Researcher: A tryptophan sits among the strands of this site on the TY-Chap central domain-containing protein from Cyanophyceae. What suits that surface?

The target is: MKFKTSAQQICYDKIEPWVADICKDQYIPPSNLPIFIVPVGSATAMIEVLPWGETESVISAWSYVVTGADITPELMRFLLEQNFDLQFGAFSLDKDGDIRFQASLVGSSCDKNELETSVNAVLKVADDYDDRIIETWGGKRASDRLA

The starting 94-residue minibinder is: MKEEEKREIEKDMKEALKKLLEKKYKNLGPDILEKLLKIIEDVAEFIEKNNKSPKDVADFIAEKFEKIDLEDQREKSSVFYDIFAVAKYYLRKL

Predicted starting complex, target first:
Amino acid sequence: MKFKTSAQQICYDKIEPWVADICKDQYIPPSNLPIFIVPVGSATAMIEVLPWGETESVISAWSYVVTGADITPELMRFLLEQNFDLQFGAFSLDKDGDIRFQASLVGSSCDKNELETSVNAVLKVADDYDDRIIETWGGKRASDRLA
Amino acid sequence: MKEEEKREIEKDMKEALKKLLEKKYKNLGPDILEKLLKIIEDVAEFIEKNNKSPKDVADFIAEKFEKIDLEDQREKSSVFYDIFAVAKYYLRKL
Repeated sequence: MKFKTSAQQICYDKIEPWVADICKDQYIPPSNLPIFIVPVGSATAMIEVLPWGETESVISAWSYVVTGADITPELMRFLLEQNFDLQFGAFSLDKDGDIRFQASLVGSSCDKNELETSVNAVLKVADDYDDRIIETWGGKRASDRLA
Repeated sequence: MKEEEKREIEKDMKEALKKLLEKKYKNLGPDILEKLLKIIEDVAEFIEKNNKSPKDVADFIAEKFEKIDLEDQREKSSVFYDIFAVAKYYLRKL
């Protein structure tokens, strides 16, 4: 079942036309998952609607930035320092040490401007930082991770 | 594109996906991994038979995921992302 709660479905249905407008209809809404896939060239971003109890939802926009980088203390400090300077979203590491950039929004209170700001931040920051990270700490762009 | 070149690209995709699942997602347990490996085989066969758009591939994977008993939606989304991203990369080569 695509949605676990009605709040999740309400949020998903609310934001879908905004996602379409923000992404100029360049998005993929799979039929059985509460997500929107946003292809950006060879890269991919995700907008997902997560349940949060029975009456609320979280919108999570994220992309991988670099995979397989050397996760040194210097890299970790760099990511934290960028998080301090960035107005929207944050870098994080997944369980394998692959670098994501992500933003979360409360589903019920989200408007189009908030969604657009966060989605654009994810897309732009992910693209702006990949070469900088790879140059110093190695790894591959999200689009190159399996080459 | 010749059929043997197409088959080689799809073989490379299948091998890349199997490596990724065995490395990154082995902690999901053998039952879930077996189902995910089957999905990789099905995706390769799906792509081999037709000119498929990225949307067609995403919908195919999402339909197969309906049978996967992963309660953590964030982990399900991570696995989906990885399978789709690899499939998309190889689909562009076809």

Modeller: Every structure and binding outcome here comes from prediction, not measurement. Binder helix 4 lies across the target's strands, with helices 1 and 3 reaching neighbouring loops.

Researcher: What does K55E do in helix 3?

Modeller: Predicted affinity is about the same. Either side chain rests against target Ile28, so charge seems unimportant here.

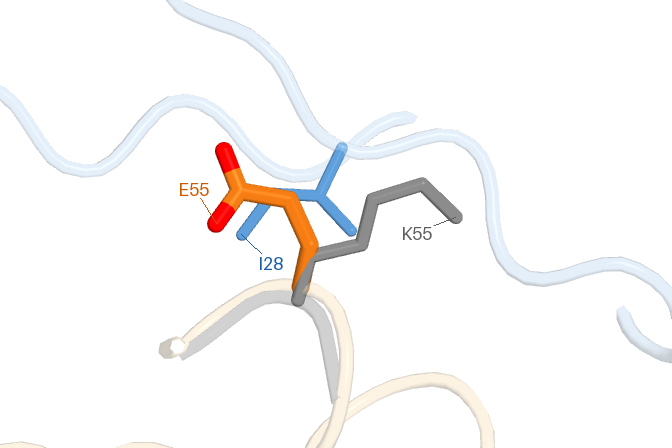
K55E beside target Ile28, with the old side chain gray, the new one orange and target residues blue. Each close-up shows one of several predicted models, with close polar atoms joined by dashes; some don't hold up in repeat predictions, and the text doesn't count them.

Researcher: And N27D/F80H, in helices 1 and 4?

Modeller: That variant scores below the baseline. Position 27 loses its hydrogen bond to target Lys95, position 80 leaves target Leu33, Ile35 and Ile37, and the pose changes. Polar histidine may suit that hydrophobic patch poorly, though the edits come together.

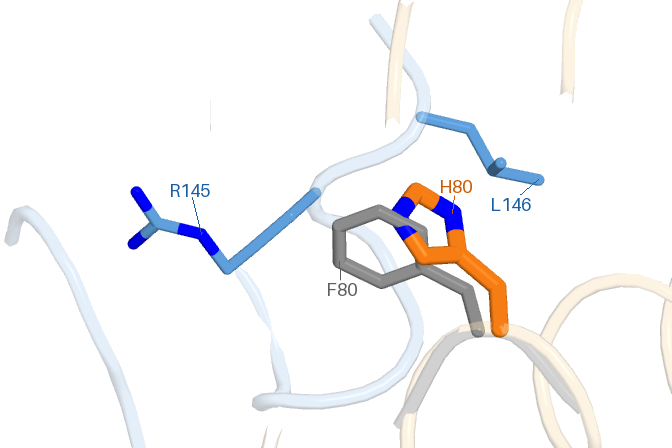
F80H with target Arg145 and Leu146, the old binder overlaid on the new pose.

Researcher: What about A62S in helix 3?

Modeller: Predicted affinity is higher, making this the baseline. Serine keeps alanine's contact with target Leu33 and also meets Asn32, hydrogen-bonding to its backbone. The small hydroxyl probably helps secure that loop.

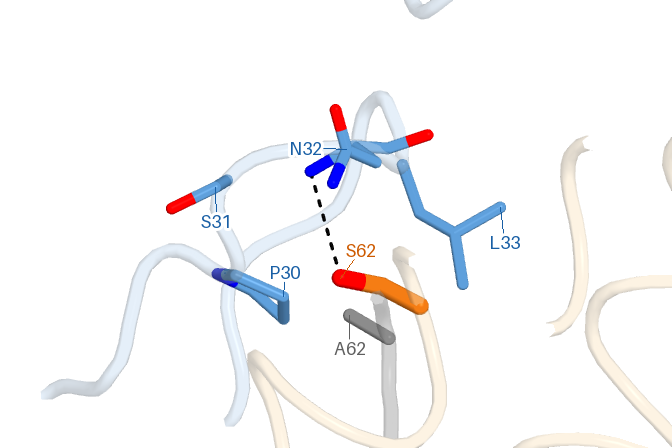
A62S beside the target stretch from Pro30 to Leu33.

Researcher: P54L, in the same helix?

Modeller: It scores level with the baseline and is not kept. Proline grazes target Ile28, while leucine settles against Ile28 and Pro39, to no evident benefit.

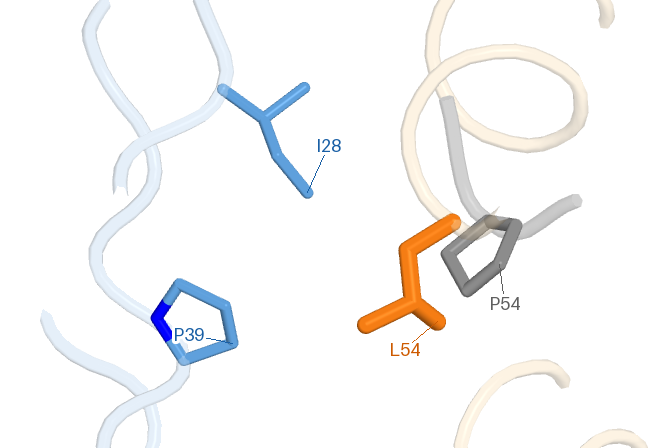
P54L with target Ile28 and Pro39.

Researcher: And A58E, a turn along?

Modeller: The calculation is indifferent, so alanine stays. Its contact with target Pro30 gives way to glutamate brushing target Thr67 in a different pose.

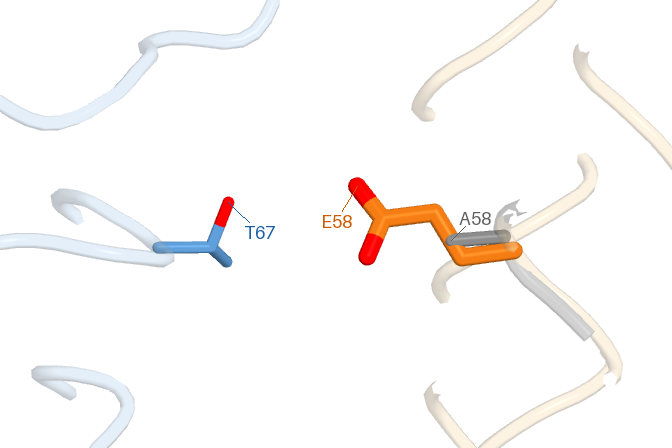
A58E near target Thr67, the old binder overlaid on the new pose.

Researcher: How does K23E fare in helix 1?

Modeller: Predicted affinity hardly moves, and lysine remains. Both residues only skim target Asp96, perhaps too lightly for charge to matter.

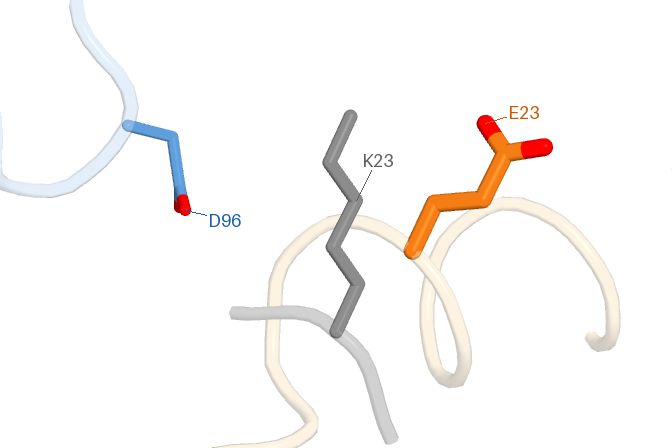
K23E beside target Asp96.

Researcher: And nearby N27S?

Modeller: It is computed to be neutral and is dropped. Asparagine's hydrogen bond to target Lys95 becomes a faint contact, suggesting that bond is dispensable.

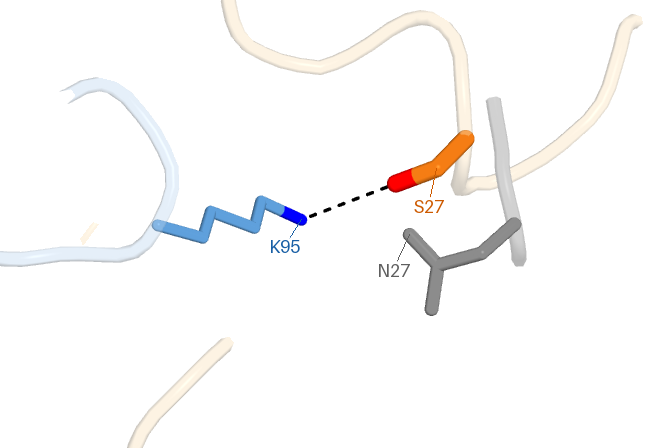
N27S beside target Lys95.

Researcher: What about D59L/D72E, in helix 3 and the following loop?

Modeller: This is expected to be a weaker binder. Asp59's hydrogen bonds to target Ser31 disappear, and leucine only grazes target Pro29 and Pro30. The pose shifts, separating binder Ser62 from target Leu33 and binder Glu66 from target Asn32. Neither residue at 72 makes a lasting contact. A loosened hold on the target loop is plausible, but neither edit is isolated.

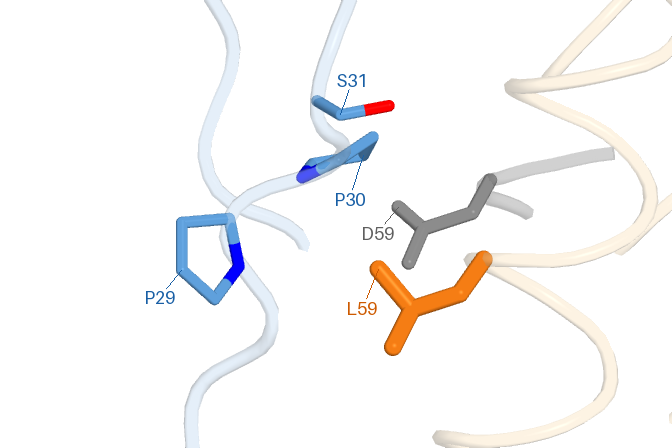
D59L with target Pro29, Pro30 and Ser31.

Researcher: Q73H, at the start of helix 4?

Modeller: Predicted affinity is lower. Glutamine hydrogen-bonds to target Gln8 and the Val49 backbone while touching Pro34 and Leu50. Histidine lies against target Lys4, Leu50 and Pro51 without either bond, probably because its ring cannot reproduce the amide's geometry.

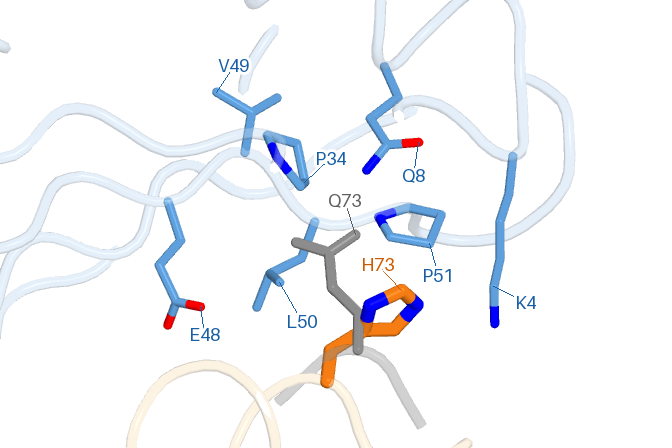
Q73H among target Lys4, Gln8, Val49, Leu50 and Pro51.

Researcher: And R74Y/Y81F, both in helix 4?

Modeller: The calculation disfavors the pair. Position 74 still meets target Leu50, and the ring at 81 still contacts target Thr44, Met46, Trp62 and Tyr64. Removing the hydroxyl costs a hydrogen bond to the Thr44 backbone, a likely cause, though R74Y may contribute.

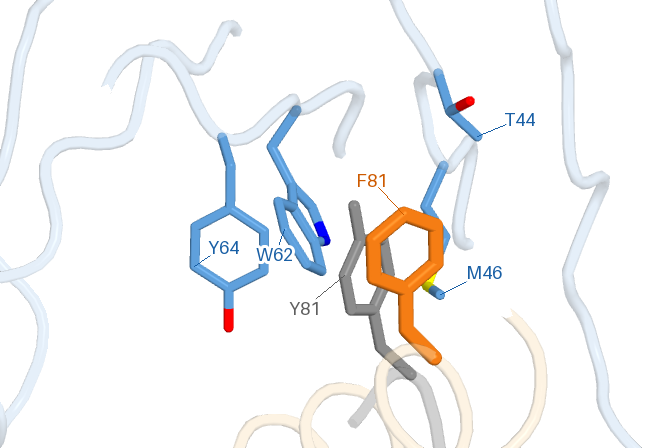
Y81F with target Thr44, Met46, Trp62 and Tyr64.

Researcher: What does D59Y/E63W do in helix 3?

Modeller: Predicted affinity is essentially unchanged, so the baseline stands. Tyr59 trades the bonds to target Ser31 for one to the Pro29 backbone and leans on Pro29 and Pro30, which may compensate. Position 63 only brushes target Asn32 either way.

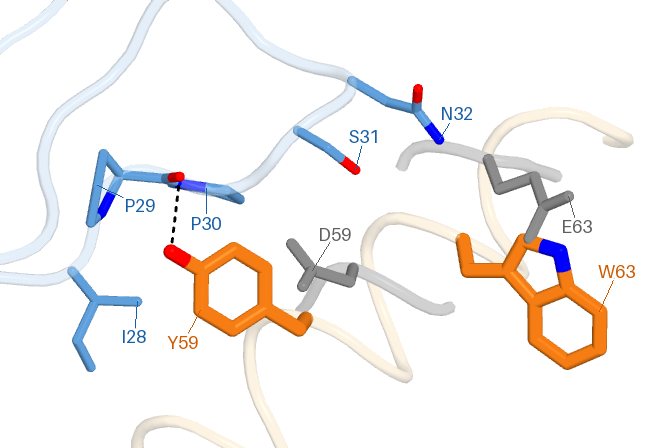
D59Y/E63W along the target stretch from Ile28 to Asn32.

Researcher: F84M, in helix 4?

Modeller: It is computed to be unfavorable. Phenylalanine rests on target Ile37, whereas methionine finds no stable partner. The rigid ring probably covers this hydrophobic surface better than a flexible chain.

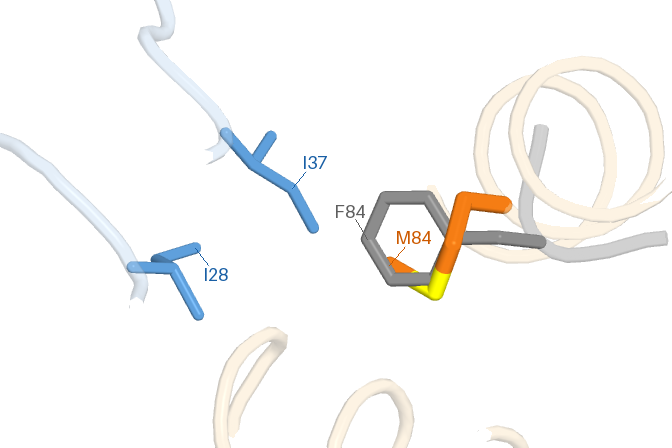
F84M with target Ile28 and Ile37.

Researcher: And A85H next door?

Modeller: It scores above the baseline and is carried forward. Alanine scarcely reaches target Leu146, while histidine lies against target Arg145 and hydrogen-bonds to its backbone. Binder Leu20 and Asp82 also gain contact with Leu146, so fuller engagement of the target's tail may explain the gain.

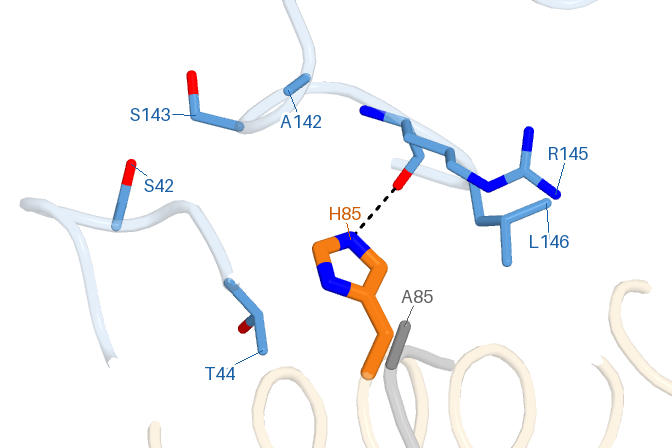
A85H near target Thr44, Arg145 and Leu146.

Researcher: What about H85V/K88R, on the same helix?

Modeller: This is expected to be a stronger binder and becomes the baseline. Val85 gives up target Arg145 to sit against Thr44. Arg88 exchanges lysine's hydrogen bond to Thr44 for contact with target Pro39, and binder Phe84 gains target Ile28. Closer packing may outweigh the lost bonds, but neither edit can be credited alone.

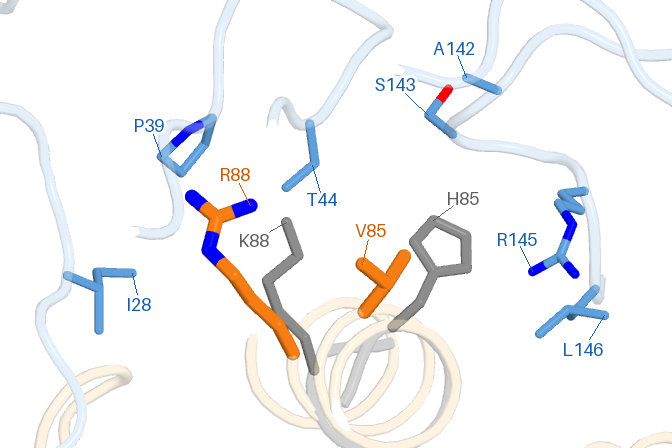
H85V/K88R with target Ile28, Pro39, Thr44 and Arg145.

Researcher: Back at the start of that helix, Q73R?

Modeller: It scores below the baseline. Arginine keeps target Leu50 and forms a salt bridge with Glu48, but loses the bonds to Gln8 and Val49. Binder Ser62 and Glu71 also lose hydrogen bonds. As with histidine, the new contacts apparently cannot replace the amide's.

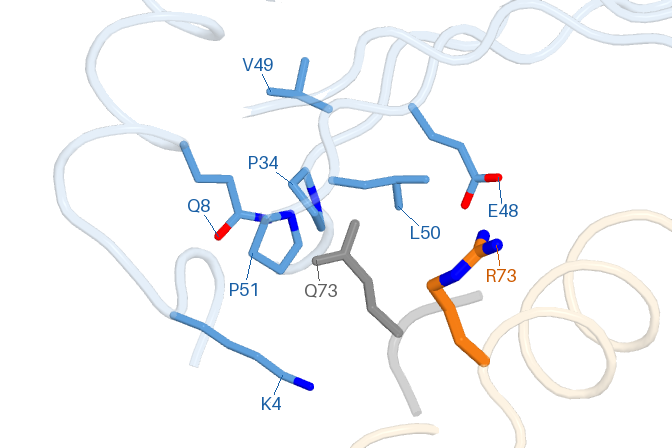
Q73R among target Gln8, Glu48, Val49 and Leu50.

Researcher: L20K/E66K, in helices 1 and 3?

Modeller: Predicted affinity holds steady, and neither edit is kept. Position 20 swaps hydrophobic contact with target Leu146 for a salt bridge to target Asp96, possibly an even trade. Position 66 stays against target Asn32.

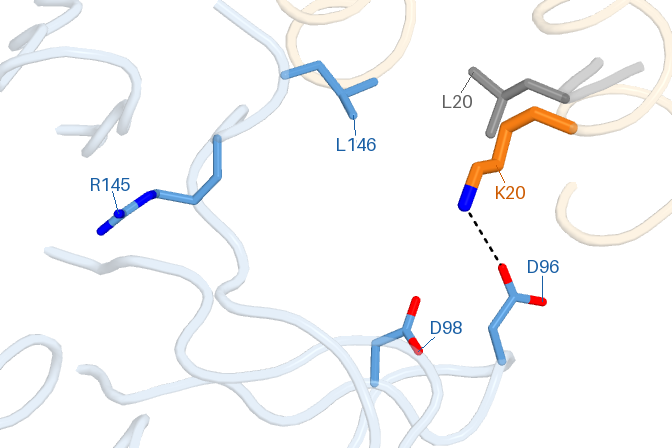
L20K with target Asp96 and Leu146.

Researcher: And L20V/F80Y, in helices 1 and 4?

Modeller: Predicted affinity is lower. Position 20 retains target Leu146, and position 80 retains target Pro30, Leu33, Ile35 and Ile37, so the contacts do not explain it. Burying a hydroxyl could be costly, as could shortening leucine.

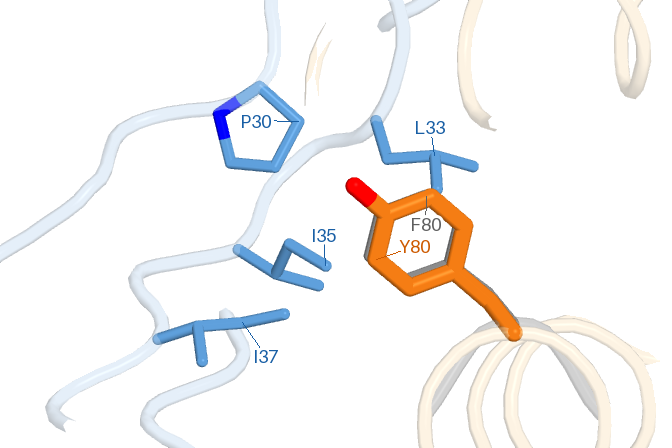
F80Y with target Pro30, Leu33, Ile35 and Ile37.

Researcher: What does N27D do alone in helix 1?

Modeller: It scores about the same and is not adopted, although a glancing contact with target Lys95 becomes a salt bridge. That points to F80H as the liability in N27D/F80H, albeit on a different baseline.

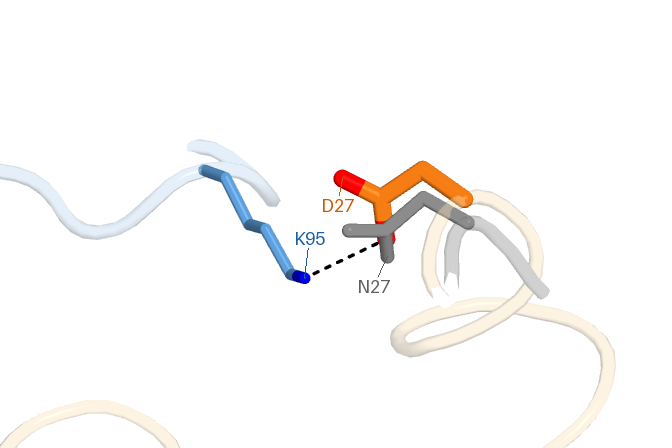
N27D beside target Lys95.

Researcher: Which design comes out best overall?

Modeller: The one carrying A62S/A85V/K88R, with predicted affinity far higher than at the start and a confidently modelled interface.

Its sequence is: MKEEEKREIEKDMKEALKKLLEKKYKNLGPDILEKLLKIIEDVAEFIEKNNKSPKDVADFISEKFEKIDLEDQREKSSVFYDIFVVARYYLRKL

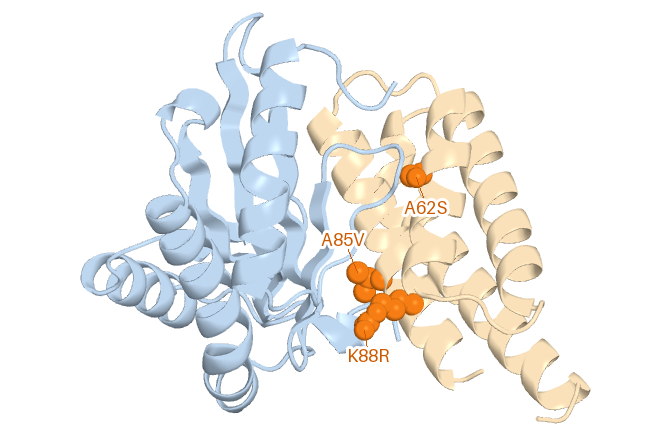
The final complex, target pale blue and binder pale orange, with the A62S/A85V/K88R side chains as orange spheres.

Researcher: So what does this target want from a binder?

Modeller: The predictions favor an aromatic face on binder helix 4. Phe80 and Phe84 cover the hydrophobic patch around target Ile37, while binder Tyr81 meets target Trp62 and bonds to the Thr44 backbone. They also favor an amide at binder position 73 to link target Gln8 and Val49, a small hydroxyl at 62 for the target's Asn32 backbone, and binder Val85 with Arg88 against target Thr44 and Pro39. Binder position 59 seems best served by a side chain that hydrogen-bonds to the target loop.

They argue against histidine or arginine at 73, methionine at 84 and, less certainly, a more polar ring at 80 or losing the hydroxyl at 81. Extra salt bridges from helix 1 bring no predicted gain.